# Nanobody binding at the helix and loop face of a STAS domain

An arginine stands beside a hydrophobic patch on the helices of this target, a STAS domain-containing protein from Verrucomicrobiota. The binder is a nanobody, numbered sequentially along its chain. All structures and binding effects here are computed, and none is measured.

Target sequence: MKHKLENNQLSIFVEEDLLSTNVQEIRAHLEAAFSELKANAHVIVDITKCKIIDSQGLNLLIGLYKESTKKSASFKVIGCSPANLRLFSIFKLKERFGITE

Starting nanobody: QVQLQESGGGLVQAGGSLRLSCAASGSILSIYQTDWDRQAPGKQRELVATILSDGLIMYADSVKGRFTISRDNAKNTVYLQMNSLKPEDTAVYYCNALALIRGGHRDRYWGQGTQVTVSS

Predicted complex (target, then binder):
Amino acid sequence: MKHKLENNQLSIFVEEDLLSTNVQEIRAHLEAAFSELKANAHVIVDITKCKIIDSQGLNLLIGLYKESTKKSASFKVIGCSPANLRLFSIFKLKERFGITE
Amino acid sequence: QVQLQESGGGLVQAGGSLRLSCAASGSILSIYQTDWDRQAPGKQRELVATILSDGLIMYADSVKGRFTISRDNAKNTVYLQMNSLKPEDTAVYYCNALALIRGGHRDRYWGQGTQVTVSS
């Protein structure tokens, strides 16, 4: 996982599947980056390389959405595969994740 | 390869019950998600129920309270218990699964479907 904070935009690049085996390390890595966000920031999570999301991975994404909302930042998930979009549609998360398809 | 075989469909009177089975076989290492979809004549295919590998479940509003999805990991089989059936439940029911197979391939696999017909 990589991230970049520029111009009040936090871009998070997920480089693997979001599974119970890795979500704790990802969460810990992002805590410092979220503490540096200013009001009206933009958080973008790019999951182009992520094919599988289990329930713990889904909870991570929901948690990032909630932390963004607490800081009055926008939140968007991009690079969704058809499988990711189906999962998000099933759990009614497309609007929260900024997905307009 | 992965094969999904649905069974348990048939003709039933309104108010009746059916139990569908989806048995998975083949070179499966993991199943991350199994869904039941249905398609009535002239309509778009729609989700009915989903179960994730850790047991997280979601139902379509139209079946909530009447249908129950469950899984038997020992048999690699997912079930759909359909109670209080209505004529509008008439459709071909498809199971589908997001799975990892031997060789590292991850894809969504579909069964051929089983017909459910609910007479008034």

Each step makes one substitution in the best design so far and is compared with that design.

## CDR2 against the helices

The first step is Asp54→Gly in CDR2, where the aspartate hydrogen-bonds to target Ser55. The substitution is predicted to improve binding and is carried forward. Glycine only grazes Ser55, but binder Ser53 and Gly55 gain backbone hydrogen bonds to it. Glycine's flexibility probably lets the loop settle closer.

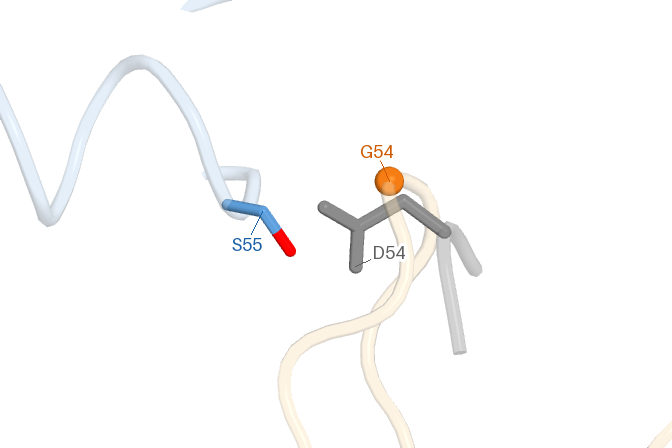
Asp54→Gly near target Ser55, with the old side chain gray, the new one orange and target residues blue. These views use one predicted model apiece and draw its polar contacts as dashes; some don't hold up in repeat predictions, and the text doesn't count them.

Leu52→Lys replaces a CDR2 side chain resting on target Leu87 and Phe91. It is predicted to impair binding severely. No reliable bound arrangement emerges, probably because a charge is costly to bury among these hydrophobic residues.

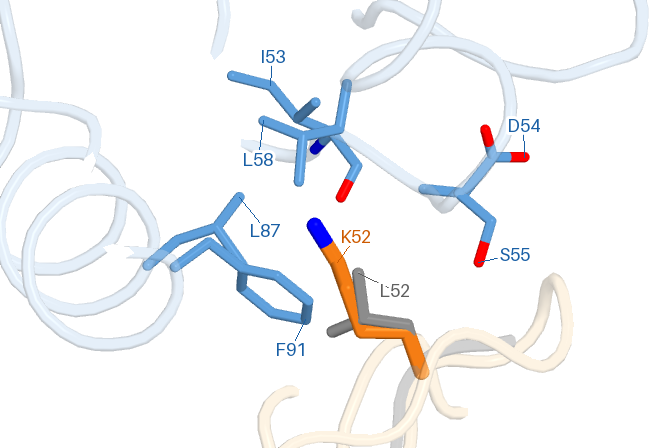
Leu52→Lys overlaid on the earlier pose, with target Ser55, Leu87 and Phe91.

Nearby, binder Thr50 lies against target Ile90 and Phe91. Thr50→Val is predicted to impair binding. Valine keeps Ile90 but loses Phe91, so the similarly shaped threonine may owe its better placement to its hydroxyl.

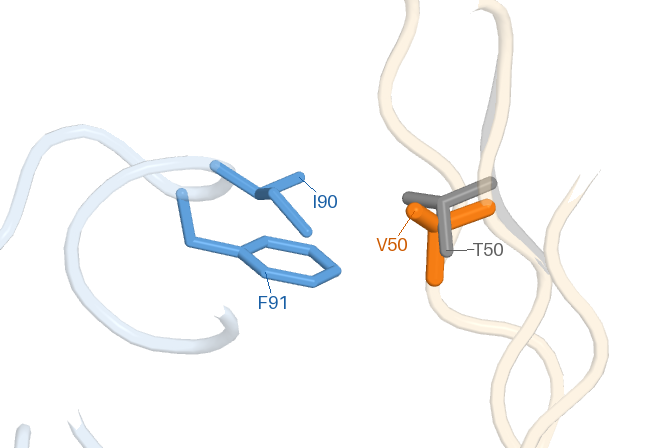
Thr50→Val with target Ile90 and Phe91.

Gly54→Val restores a side chain where glycine just brushes target Ser55. The prediction is that it greatly impairs binding. Valine presses on Ser55 and binder Met58 reaches target Lys92, but the backbone hydrogen bonds from binder Ser53 and Gly55 disappear. A branched residue probably cannot follow glycine's turn.

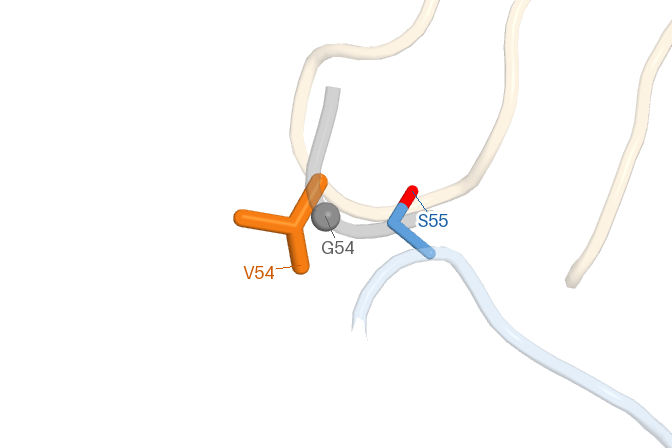
Gly54→Val beside target Ser55.

Gly54→His, at the same light contact, is predicted to impair binding, though less than valine. Histidine skims target Ser20, Asp54, Ser55 and Gln56. Part of the backbone bonding to Ser55 is lost, and binder Leu56 leaves target Leu58. This turn appears to fit best without a side chain.

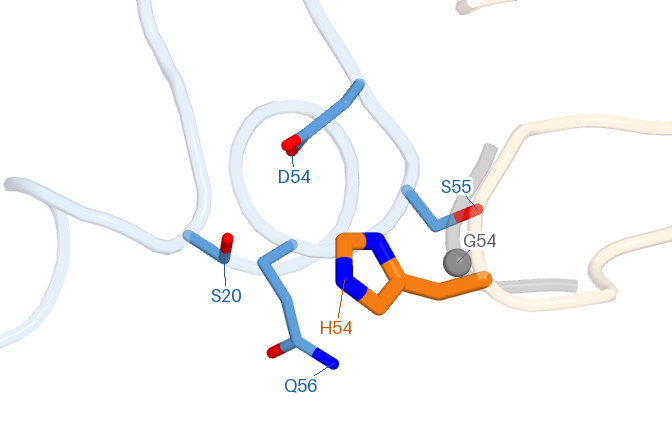
Gly54→His among target Ser20, Asp54, Ser55 and Gln56.

## The hydrophobic patch and its margins

In CDR1, Gln33 lightly touches target Arg86, Leu87 and Ile90. Shortening it with Gln33→Ser is predicted to impair binding. Serine makes no lasting contact with the target, which suggests that glutamine's reach is useful.

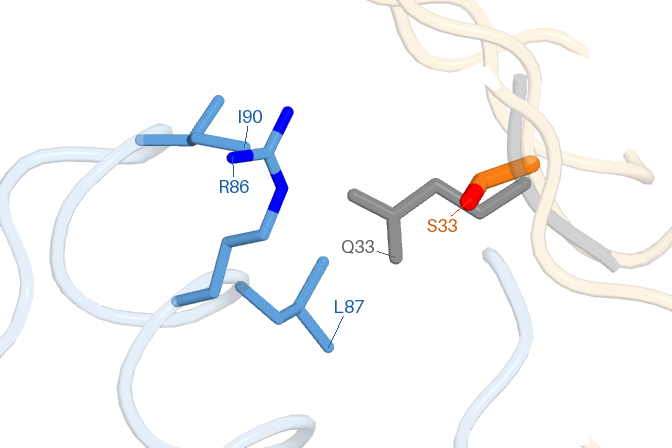
Gln33→Ser with target Arg86, Leu87 and Ile90.

Leu52→Gln puts a neutral polar group in place of the leucine on target Leu87 and Phe91. This step is predicted to impair binding sharply. The complex cannot be modelled with confidence, so even uncharged polarity seems unsuited to the patch.

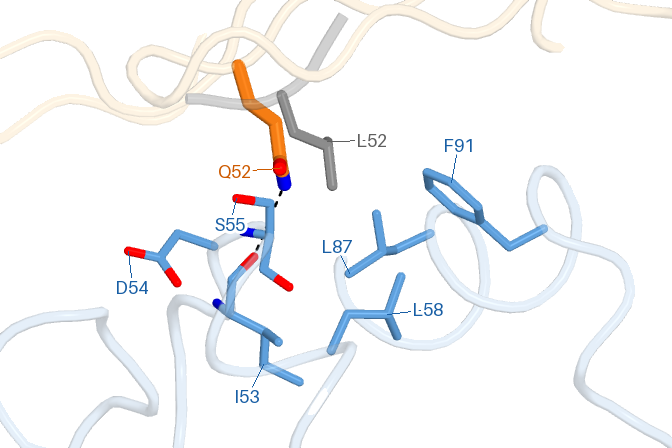
Leu52→Gln overlaid on the earlier pose, with target Ser55, Leu87 and Phe91.

Arg108→Gly removes a CDR3 positive charge lying close to target Arg86. Predicted binding is essentially unchanged, and the substitution is not kept. Glycine has no stable target contact, and any repulsion it relieves is apparently minor or offset.

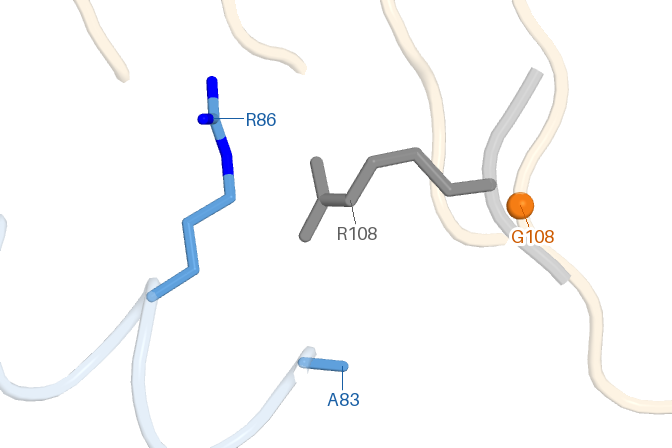
Arg108→Gly near target Ala83 and Arg86.

Tyr32 in CDR1 sits on the target loop residues Leu19 and Ile52. Tyr32→His is predicted to leave binding about the same, so tyrosine stays. The smaller ring keeps only Ile52, suggesting that the Leu19 contact adds little.

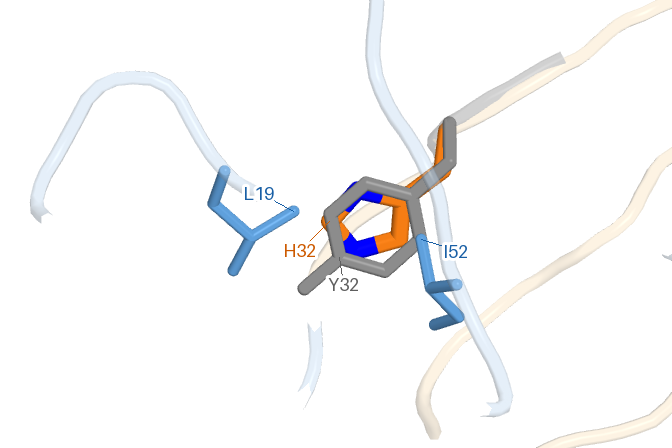
Tyr32→His with target Leu19 and Ile52.

Gln33→Leu revisits the glutamine that brushes target Arg86, Leu87 and Ile90. It is predicted to impair binding heavily, and no dependable pose is found. Taken with serine, this suggests a need for both length and a polar tip, although glutamine's faint contacts do not explain so large a loss.

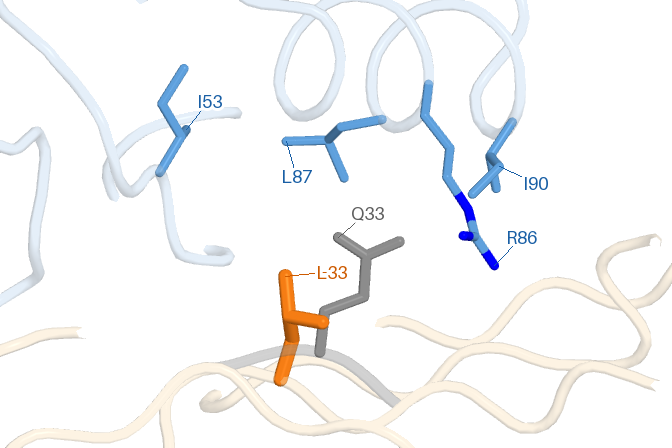
Gln33→Leu with target Ile53, Arg86, Leu87 and Ile90.

## CDR3 along the target loops

Binder Arg106 forms a salt bridge with target Asp17 and leans on target Ile52. Arg106→Lys is predicted to improve binding and joins Gly54 in the best design so far. Lysine makes the same contacts, so they do not explain the gain.

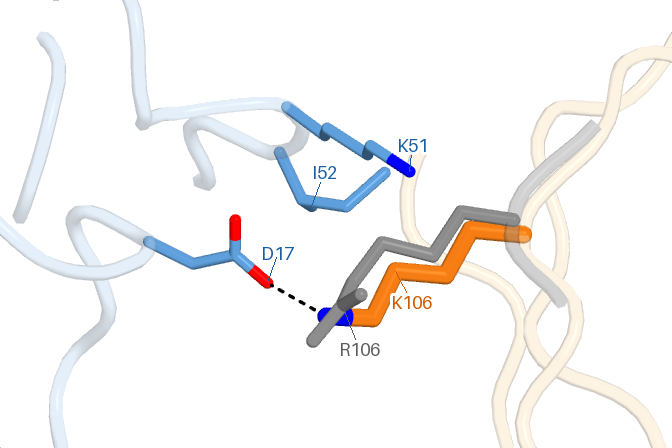
Arg106→Lys with target Asp17, Lys51 and Ile52.

Binder Leu98 also rests on target Ile52, and the next step is Leu98→Arg. Here the substitution is predicted to impair binding. Arginine keeps Ile52 and hydrogen-bonds to target Asn84 and the target Lys51 backbone, while binder Lys106 packs closer against Asp17. These additions may not repay the cost of partly burying a charge.

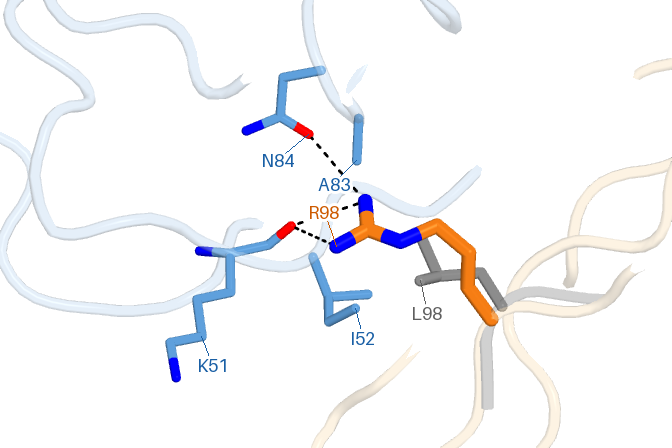
Leu98→Arg with target Lys51, Ile52, Ala83 and Asn84.

## Around target Arg86 and Ser55

Asp35→Pro replaces a CDR1 aspartate that forms a salt bridge with target Arg86. The change is predicted to impair binding greatly. Proline hardly reaches Arg86, although binder Gln33 gains a hydrogen bond to the target Ile53 backbone. The lost charge pair is the likely cause, and proline may also distort the strand.

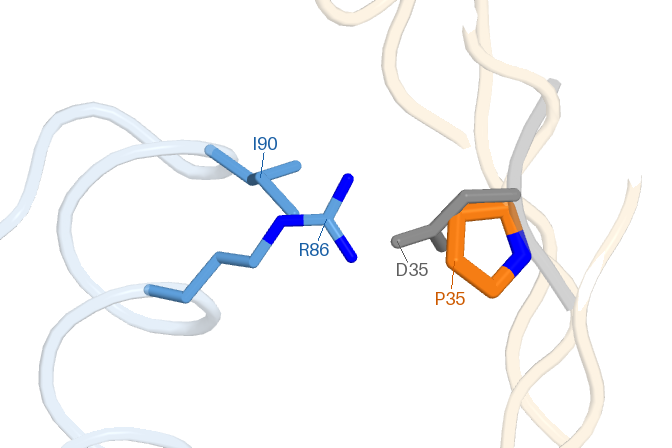
Asp35→Pro with target Arg86 and Ile90.

In the best design so far, Leu52 touches target Ser55 as well as Leu87 and Phe91. Leu52→Arg is predicted to impair binding drastically. As with lysine, the binder has no well-defined placement, consistent with a patch that resists long, charged side chains.

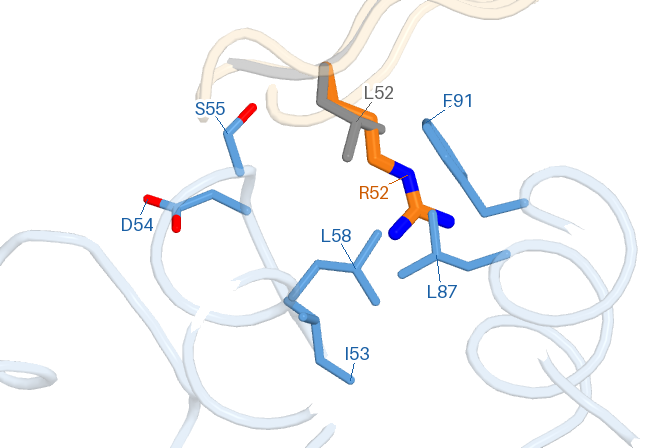
Leu52→Arg overlaid on the earlier pose, with target Ser55, Leu87 and Phe91.

Leu56 in CDR2 covers target Ser55, Leu58 and Phe91 and makes a backbone hydrogen bond to Ser55. Leu56→Ser is predicted to impair binding by a wide margin. Serine keeps that bond and the Phe91 contact and adds a hydrogen bond to Ser55. However, packing on Ser55 and Leu58 is lost, as are the backbone bonds from binder Ser53. Leucine's bulk probably steadies the loop.

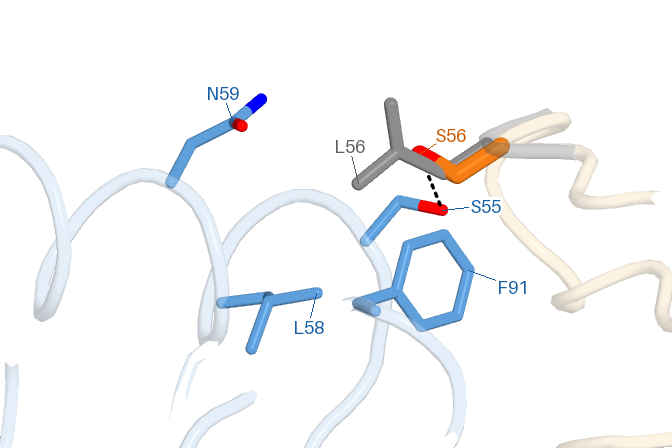
Leu56→Ser with target Ser55, Leu58, Asn59 and Phe91.

Leu52→Asn offers a polar side chain of about leucine's size to target Ser55, Leu87 and Phe91. It is predicted to impair binding severely, again without a trustworthy pose. Since the size is similar, polarity is the likely problem shared by all the replacements tried here.

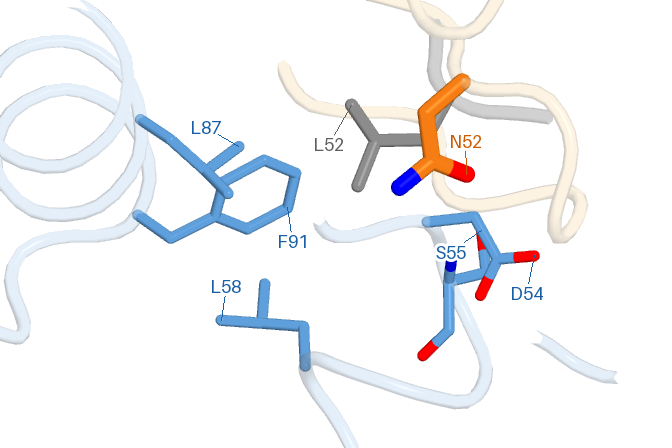
Leu52→Asn overlaid on the earlier pose, with target Ser55, Leu87 and Phe91.

Asp35→Arg reverses the binder's charge in its salt bridge with target Arg86. Reversal is predicted to impair binding profoundly, and no credible complex results. Like proline, arginine removes the acidic partner, and it probably adds repulsion and crowding.

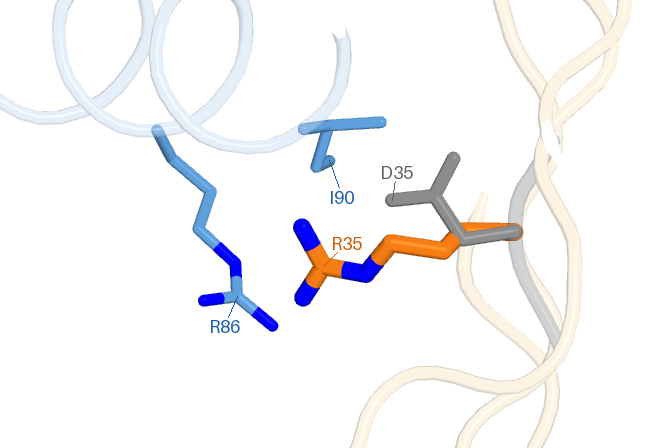
Asp35→Arg with target Arg86 and Ile90.

Ser53→Arg alters a CDR2 residue held to target Ser55 by backbone hydrogen bonds. The substitution is predicted to improve binding and is kept. Those bonds remain, and arginine adds a salt bridge with target Asp54. The gain probably comes from reaching that charge without disturbing the loop.

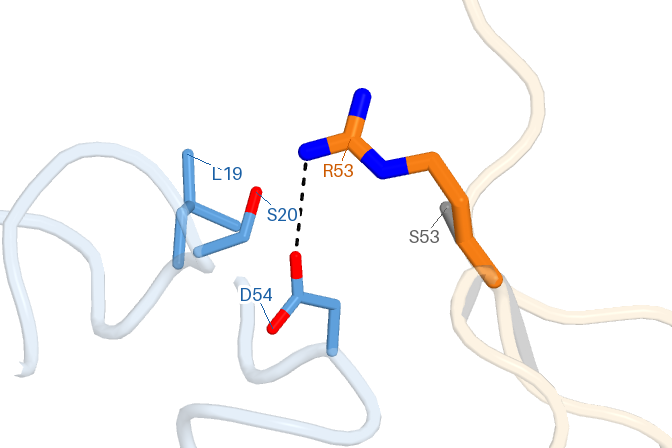
Ser53→Arg with target Leu19, Ser20 and Asp54.

## The whole interface

The best design overall combines Ser53→Arg, Asp54→Gly and Arg106→Lys. It is predicted to bind far better than the starting nanobody, and its interface is modelled with confidence.

Final nanobody: QVQLQESGGGLVQAGGSLRLSCAASGSILSIYQTDWDRQAPGKQRELVATILRGGLIMYADSVKGRFTISRDNAKNTVYLQMNSLKPEDTAVYYCNALALIRGGHKDRYWGQGTQVTVSS

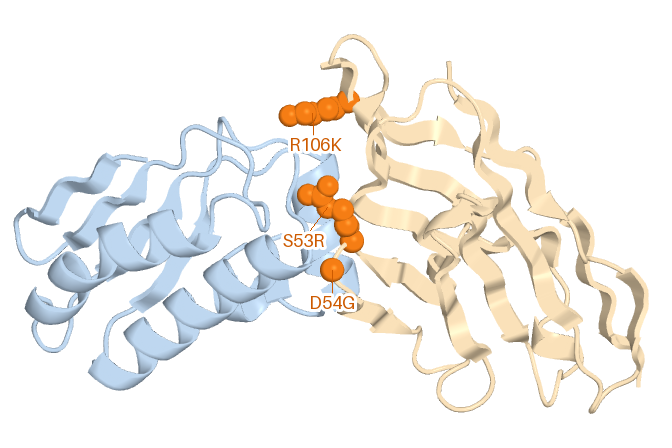
The final complex, with the target pale blue, the binder pale orange and side chains that differ from the start as orange spheres.

The predictions favor hydrophobic cover over target Leu58, Leu87 and Phe91, supplied by binder Leu52 and Leu56. Polar or charged replacements at binder position 52 are strongly disfavored, as is serine at 56. Thr50 is preferred to valine beside them. Binder Leu47 and Met58 extend the cover over target Ile90, but their contribution is untested.

At target Ser55, the predictions favor backbone hydrogen bonds from CDR2, with glycine at binder position 54. A side chain there is best avoided, even if it makes contacts of its own.

The favored charge pairs are binder Asp35 with target Arg86, which the unvaried Asp37 also engages, binder Arg53 with target Asp54, and binder Lys106 with target Asp17. Proline and arginine at position 35 are both strongly disfavored.

At the margins, the predictions prefer glutamine to serine or leucine at binder position 33, and leucine to arginine at 98, against target Ile52. Binder positions 32 and 108 tolerate the substitutions tried.